Designing an antibody Fv against a UBC core domain protein

The target is a UBC core domain-containing protein from the fungal group Dikarya, and its sequence here may cover just one domain. The site combines strands near its N-terminus with a neighbouring helix that carries both nonpolar and charged side chains.

Target sequence: MALSLVLGTLRIECGDNYPDVPPVISFVSKVNLSFVGPNGKVDPMKLPVLANWIPASTLETILVHMRREMAGAHNRKLPQPPEGSVY

Starting antibody Fv: VH: QVQLVQSGAEVRKPGASVKVSCKASGDSFSTQALSWVRQAPGQGLEWMGGILPVLEMINYAQAFQGRVTITANESTSTAYMELSSLRSEDTAIYYCARRRSLLSGFKYWGAGTLVTVSS VL: DIQMTQSPSTLSASIGDRVTITCRASEGINNMLAWYQQKPGKAPKLLIYKASTLDSGAPSRFSGSGSGTDFTLTISSLQPDDFATYYCQQLVVFPSTFGGGTKLEIK

The predicted pose of the binder on its target:
Amino acid sequence: MALSLVLGTLRIECGDNYPDVPPVISFVSKVNLSFVGPNGKVDPMKLPVLANWIPASTLETILVHMRREMAGAHNRKLPQPPEGSVY
Amino acid sequence: QVQLVQSGAEVRKPGASVKVSCKASGDSFSTQALSWVRQAPGQGLEWMGGILPVLEMINYAQAFQGRVTITANESTSTAYMELSSLRSEDTAIYYCARRRSLLSGFKYWGAGTLVTVSS
Amino acid sequence: DIQMTQSPSTLSASIGDRVTITCRASEGINNMLAWYQQKPGKAPKLLIYKASTLDSGAPSRFSGSGSGTDFTLTISSLQPDDFATYYCQQLVVFPSTFGGGTKLEIK
Repeated sequence: MALSLVLGTLRIECGDNYPDVPPVISFVSKVNLSFVGPNGKVDPMKLPVLANWIPASTLETILVHMRREMAGAHNRKLPQPPEGSVY
Repeated sequence: QVQLVQSGAEVRKPGASVKVSCKASGDSFSTQALSWVRQAPGQGLEWMGGILPVLEMINYAQAFQGRVTITANESTSTAYMELSSLRSEDTAIYYCARRRSLLSGFKYWGAGTLVTVSS
Repeated sequence: DIQMTQSPSTLSASIGDRVTITCRASEGINNMLAWYQQKPGKAPKLLIYKASTLDSGAPSRFSGSGSGTDFTLTISSLQPDDFATYYCQQLVVFPSTFGGGTKLEIK
């Protein structure tokens, strides 16, 4: 079942094979984070919950893991794009 | 099971501000979207804004942009909505509502807070 | 913003009737649509989410269908407890807009 959600700055796309495959997650607002590529897409290989996806995982689990990665020392040090900038 | 307990009724004069609280019991406060919805007497439901606390993501309906401020305190599981520059048209019941999961509808609703704006 | 248009705005029906209420989105919302029942002086009660999933707290006579832009709520056999106002809501993007409501009255 294909689903699409925009929650503030996050876009979450659950494809037809969700939850057997992970959702595609992207930022609408520009961010500088170690697990986010230049087009705003979360790189699934750089966020362990996505890299090691299991169908029992929830969207909420992804959000908790994202917060944890954002709070990591290397991400906290990154300069962020101007507030309100978008891709 | 989640309960949403809202602060009590408020009376204000035009031009003032009001801040309504919504305390959630249970778990999952941080990861679920919480919204503020108002209903003027005899009218429909109007979505005002929402917050996803885990990532501090906030969005406001355009009609309230600049007048509404939504915040959350994760340690107390409490969300707040402050509406400024009040007018008589802002007289309404203000609800907080929360999803059970990000793919569900708003299962949990507060009982509502009546805000009356009169001179 | 995605606009949600409900019809009819008011509906009169008799106990036992099959009732349908419609909701149309101004752009595609997949199946991210919820239905609520509201009685006077009470908060809304969730009936249906994801367009067709019945909430555990809702009676089985309620059902939902549709995807994309056109959605329906059906009550298979109207009961006295069902006289209320019904709202749809899209949950795909902020602002998470509601339909204008449908008041279901006893005939």

H: and L: mark the binder's heavy and light chains, and unprefixed residues belong to the target. Numbering is sequential along each chain and follows no antibody scheme. All structures and binding outcomes here are computed, not measured. Each variant is made from, and compared with, the best design so far, called the incumbent.

1. What happens to binding in the H:Leu55→Tyr variant? Result: it likely drops sharply. In the incumbent, this CDR-H2 leucine rests against Arg67 on the helix. The variant has no reliable modelled placement, so crowding by the larger ring is only a possible explanation.

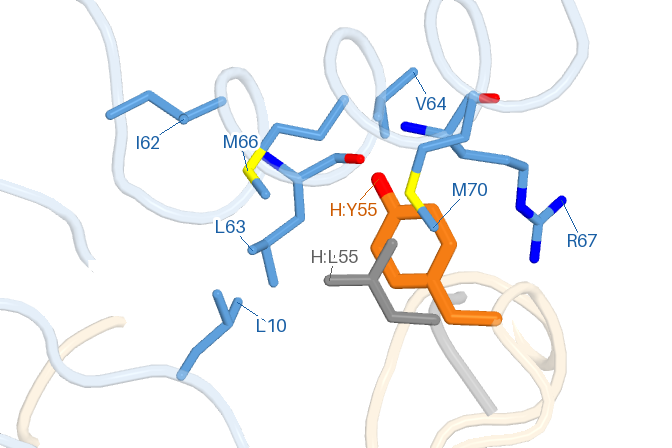
H:Leu55→Tyr overlaid on the incumbent's pose, with the old side chain gray, the new one orange and target residues, including Arg67 and Met70, blue. Dashes in these pictures mark polar contacts in a single prediction; some don't hold up in repeat predictions, and the text doesn't count them.

2. Does H:Leu55→Phe + H:Arg99→Phe + H:Leu103→Phe improve binding? Result: no, a large regression is predicted. Beforehand, H:Leu55 meets Arg67, while in CDR-H3, H:Arg99 grazes Leu5 and H:Leu103 lies against Leu3 and Leu59. The variant cannot be positioned with confidence. A ring at H:55 is again suspect, but no mutation is isolated.

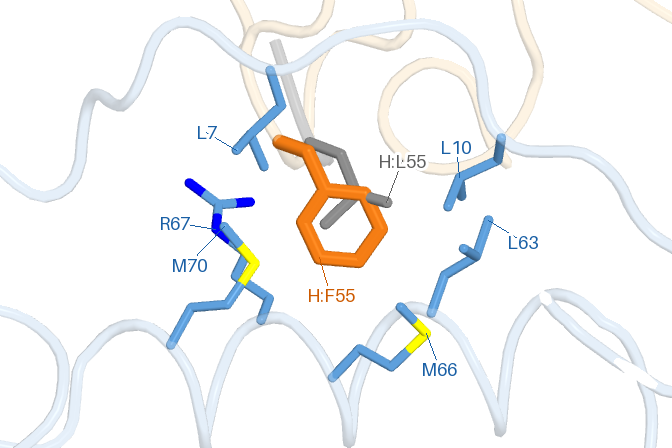
H:Leu55→Phe, with Leu63, Met66, Arg67 and Met70.

3. Is complex formation favoured or disfavoured by H:Leu102→Thr? Result: strongly disfavoured in the prediction. This CDR-H3 leucine sits among Leu7, Leu59, Glu60 and Leu63, and its backbone hydrogen-bonds to Glu60. Threonine leaves the pose uncertain, probably because it is too short and polar to bridge strand and helix.

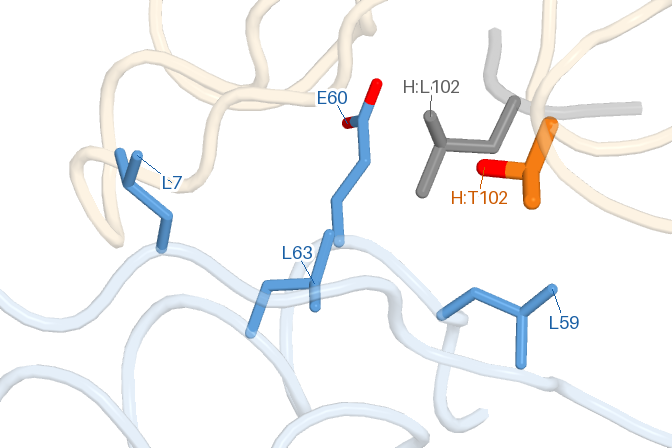
H:Leu102→Thr, with Leu7, Leu59, Glu60 and Leu63.

4. What happens to binding with H:Leu52→Tyr + H:Pro53→Ile + H:Ser101→Ala? Result: it is expected to fall steeply. In the incumbent's CDR-H2, H:Leu52 contacts Leu7 and Leu63, and H:Pro53 brushes Arg67; H:Ser101 in CDR-H3 just reaches Glu60. No dependable new pose emerges. Added bulk or altered loop shape could be responsible.

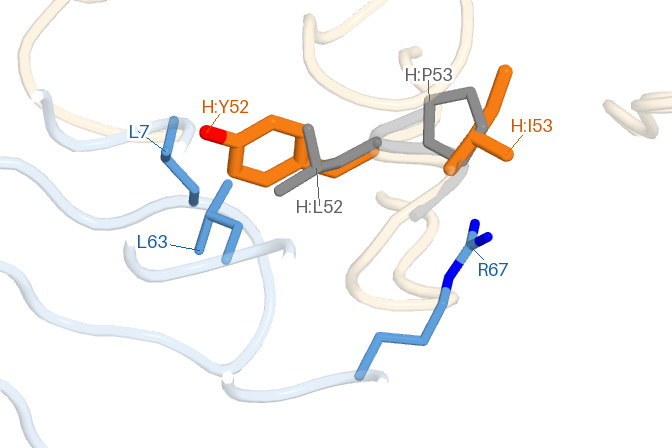
H:Leu52→Tyr + H:Pro53→Ile overlaid on the incumbent's pose, with Leu7, Leu63 and Arg67.

5. Does L:Val92→Thr improve binding? Result: yes, a predicted improvement, and it becomes the incumbent. This CDR-L3 position keeps its backbone hydrogen bond with Val6 and adds a bond to the backbone of Ser4, although L:Phe94 loses contact with Gly8. Threonine resembles valine in shape, and its hydroxyl plausibly suits the strand's polar edge.

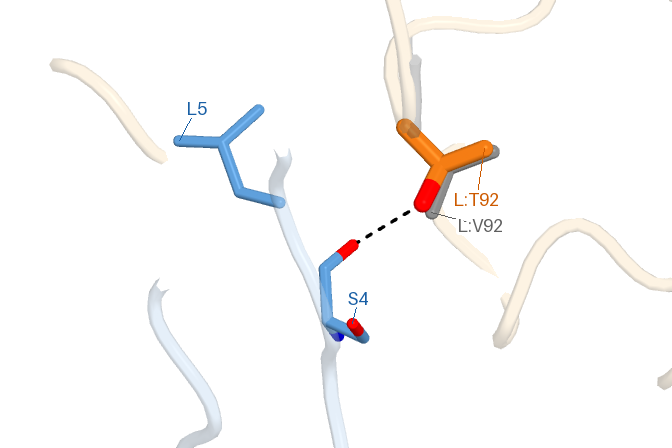
L:Val92→Thr, with Ser4 and Leu5.

6. Is complex formation favoured or disfavoured by H:Gln32→Thr + H:Val54→Ile + L:Asn30→Phe? Result: predicted to be favoured, and all three carry forward. H:Ile54 in CDR-H2 adds Val64 to the existing Leu63 and Arg67 contacts. L:Phe30 in CDR-L1 settles against Leu3 and Ser4, which asparagine only skims. H:Thr32 in CDR-H1 gives up glutamine's hydrogen bond and most of its contact with Glu60. Elsewhere, L:Phe94 gains a backbone bond with Val6, and H:Leu52 leaves Leu7. Broader nonpolar packing may outweigh the losses, but the credit belongs to the set.

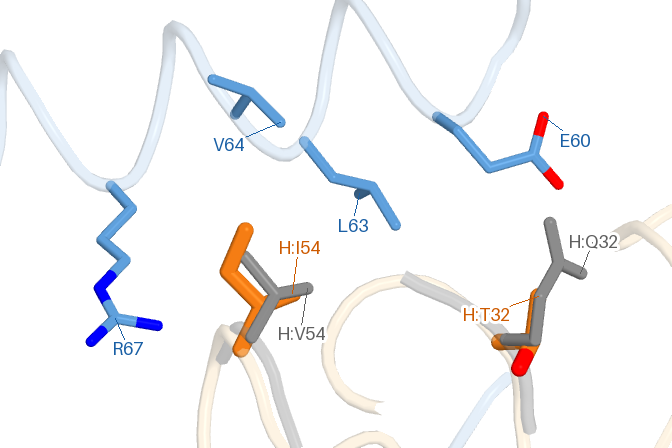
H:Val54→Ile + H:Gln32→Thr, with Glu60, Leu63, Val64 and Arg67.

7. What happens to binding in the L:Met32→Ile variant? Result: it is predicted to go far down. Methionine in CDR-L1 spans Leu3 and Leu5, whereas isoleucine reaches only Leu5. H:Leu102 also loses Leu63, and L:Thr92 its bond to Ser4. A long, flexible side chain seems to fit here better than a branched one.

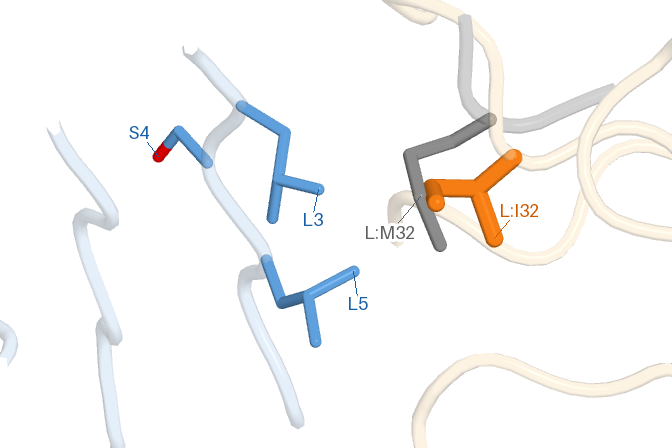
L:Met32→Ile, with Leu3, Ser4 and Leu5.

8. Does L:Val93→Tyr improve binding? Result: no, a large computed regression. This CDR-L3 position still contacts Val6, but its neighbours lose hydrogen bonds: L:Thr92 to Ser4 and L:Phe94 to Val6. The salt bridge from framework H:Glu74 to Arg67 also goes, while H:Met57 and L:Phe94 pick up Gly8. The ring may push the binder out of alignment.

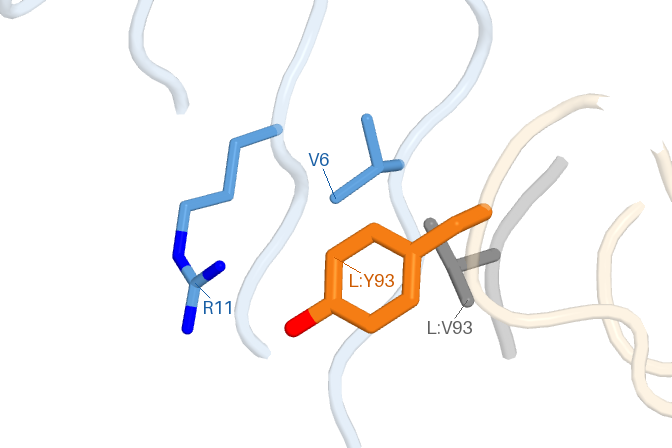
L:Val93→Tyr, with Val6 and Arg11.

9. Is complex formation favoured or disfavoured by H:Ala33→Thr? Result: favoured in the model, giving a new incumbent. Alanine at this CDR-H1 position has no lasting target contact, whereas threonine reaches Leu7. Its modest extra volume probably fills a gap beside that leucine.

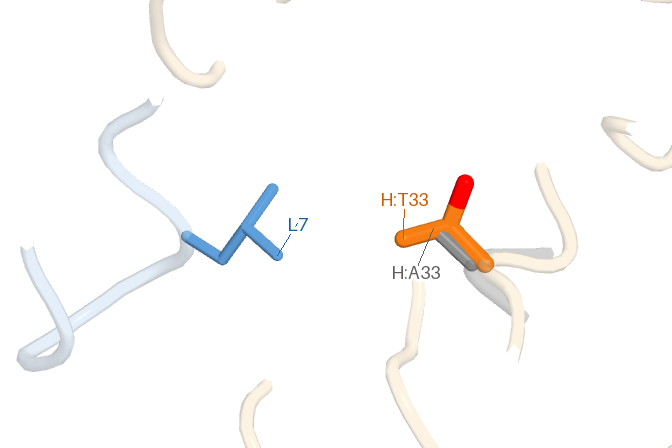
H:Ala33→Thr, with Leu7.

10. What happens to binding in the H:Thr31→His variant? Result: it is expected to go down. Histidine in CDR-H1 keeps the Glu60 contact and adds Val64. H:Thr32 also closes on Glu60, and the H:Ile54 backbone bonds to Arg67. These gains do not explain the decline; more contact need not mean a better design.

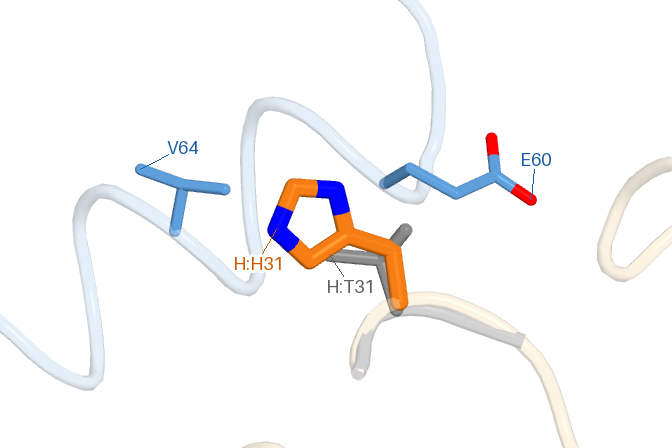
H:Thr31→His, with Glu60 and Val64.

11. Does H:Ile54→Thr improve binding? Result: no, a predicted regression. Threonine retains Leu63 and Arg67 and makes a backbone hydrogen bond to Arg67, but loses Val64. This suggests that isoleucine's nonpolar reach along the helix is worth more than that bond.

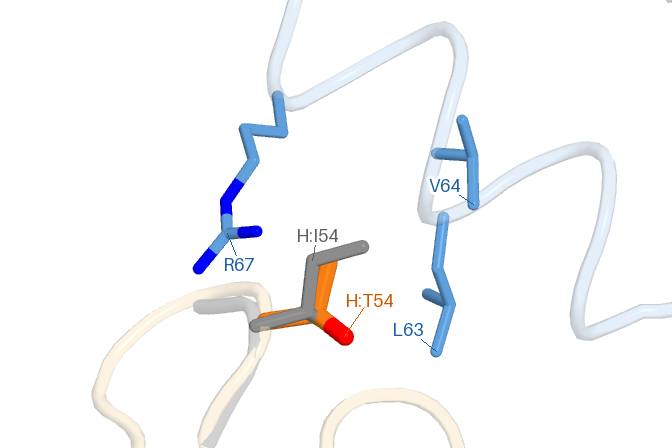
H:Ile54→Thr, with Leu63, Val64 and Arg67.

12. Is complex formation favoured or disfavoured by H:Arg100→Lys? Result: neither; predicted formation is essentially unaffected, and the incumbent stays. Neither side chain at this CDR-H3 position steadily engages the target, and the positive charge is preserved, which fits a neutral outcome.

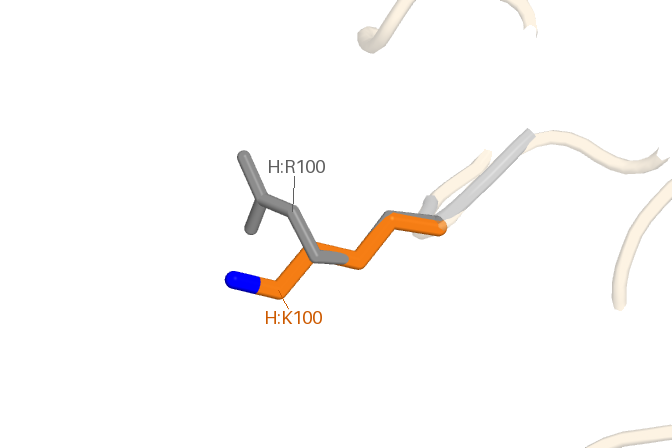
H:Arg100→Lys, with no target residue near enough to draw.

13. What happens to binding in the L:Thr92→Val variant? Result: it is predicted to go down. The reversal keeps this position's backbone pairing with Val6 but removes its bond to Ser4, and L:Phe94 loses its own bond with Val6. This supports the idea that the hydroxyl helps hold CDR-L3 along the strand.

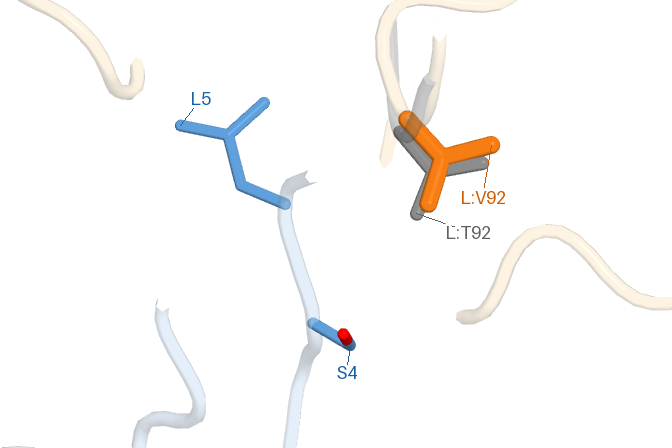
L:Thr92→Val, with Ser4 and Leu5.

14. Does L:Val93→Trp improve binding? Result: no, modelled binding is far worse. Tryptophan keeps Val6 and reaches Arg11, and L:Phe94 gains Gly8. As with tyrosine, however, the bonds from L:Thr92 to Ser4 and L:Phe94 to Val6 disappear. Large rings here appear to disturb the pairing on either side.

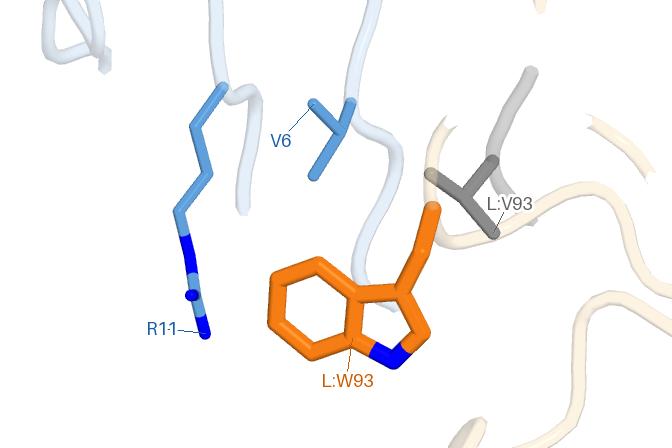
L:Val93→Trp, with Val6 and Arg11.

15. Is complex formation favoured or disfavoured by H:Ser30→Thr + H:Ile54→Tyr + H:Leu102→Gly? Result: predicted to be heavily disfavoured. H:Ser30 in CDR-H1 only grazes Arg67, but H:Ile54 and H:Leu102 together cover Leu7 and much of the helix face. The variant's placement is unreliable. Removing the leucine side chain is a plausible cause, given variant 3, though the other mutations may contribute.

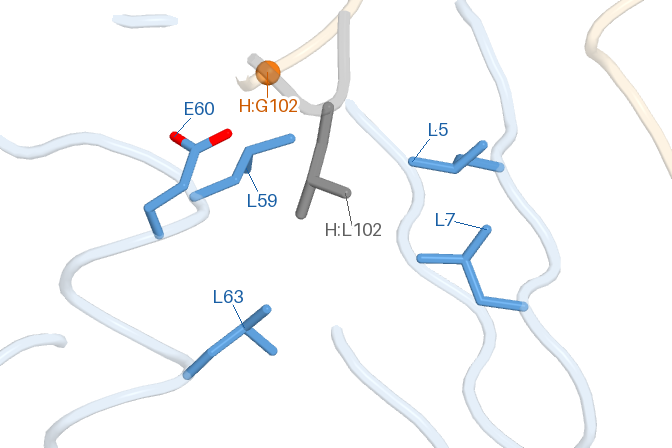
H:Leu102→Gly overlaid on the incumbent's pose, with Leu7, Leu59, Glu60 and Leu63.

16. What happens to binding in the H:Phe106→Asp variant? Result: it is expected to go up, and the variant becomes the incumbent. Neither residue at this CDR-H3 position makes sustained target contact. Nearby, H:Leu103 gains Leu5 while H:Leu102 loses Leu7. The loop may settle differently, but the contacts leave the gain unexplained.

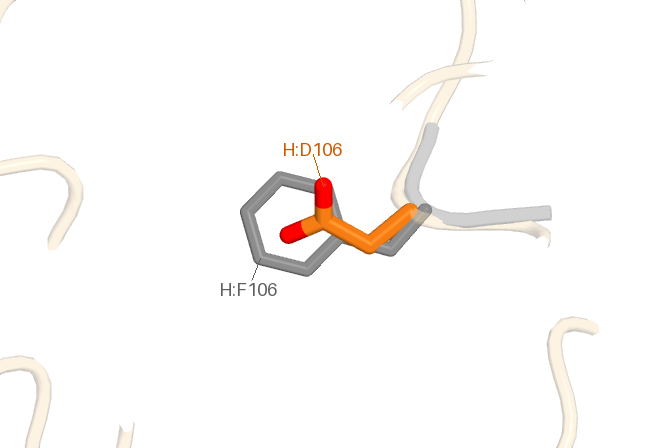
H:Phe106→Asp, with no target residue near enough to draw.

17. Does L:Asn31→Phe improve binding? Result: no; predicted binding is about the same, so the incumbent stays. The ring in CDR-L1 keeps the Met1 contact and adds Leu3, while H:Leu103 loses Leu5. The gain and loss may cancel.

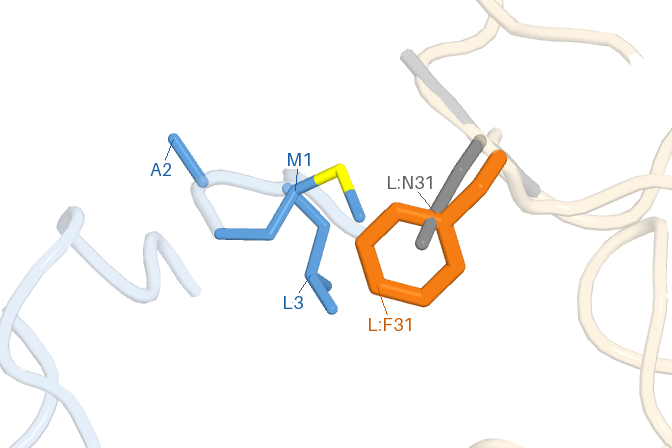
L:Asn31→Phe, with Met1, Ala2 and Leu3.

The best design overall is variant 16, which carries H:Gln32→Thr + H:Ala33→Thr + H:Val54→Ile + H:Phe106→Asp + L:Asn30→Phe + L:Val92→Thr. Its predicted binding is far better than that of the starting design, and its interface is modelled with confidence.

Final sequence: VH: QVQLVQSGAEVRKPGASVKVSCKASGDSFSTTTLSWVRQAPGQGLEWMGGILPILEMINYAQAFQGRVTITANESTSTAYMELSSLRSEDTAIYYCARRRSLLSGDKYWGAGTLVTVSS VL: DIQMTQSPSTLSASIGDRVTITCRASEGIFNMLAWYQQKPGKAPKLLIYKASTLDSGAPSRFSGSGSGTDFTLTISSLQPDDFATYYCQQLTVFPSTFGGGTKLEIK

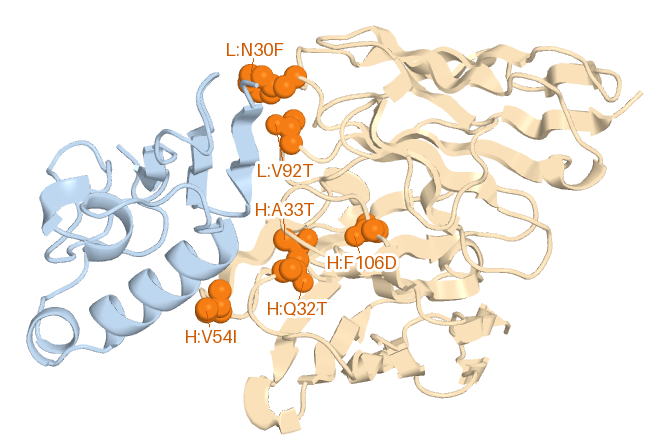
The whole final complex, with the target pale blue, the binder pale orange and side chains that differ from the start as orange spheres.

What does this target want from a binder? Along the helix, the predictions favour aliphatic side chains: H:Leu102 against Leu59, Glu60 and Leu63, H:Ile54 against Leu63, Val64 and Arg67, and H:Leu55 against Arg67 and Met70. H:Leu52, H:Leu103 and the H:Glu74 salt bridge complete this surface, although none is tested alone.

Along the strand, they favour backbone pairing of CDR-L3 with Val6, supported by a hydroxyl at L:92 for Ser4 and a compact valine at L:93. They also favour flexible L:Met32 beside Leu3 and small H:Thr33 beside Leu7. L:Phe30 covers Leu3 and Ser4, but its benefit is seen only in combination. Away from direct contact, aspartate is preferred to phenylalanine at H:106.

The predictions argue against large rings at L:93 and H:55, threonine in place of H:Leu102 or H:Ile54, isoleucine at L:32 and histidine at H:31. They give no reason to trade the hydrogen bonds along the strand for extra side-chain contact.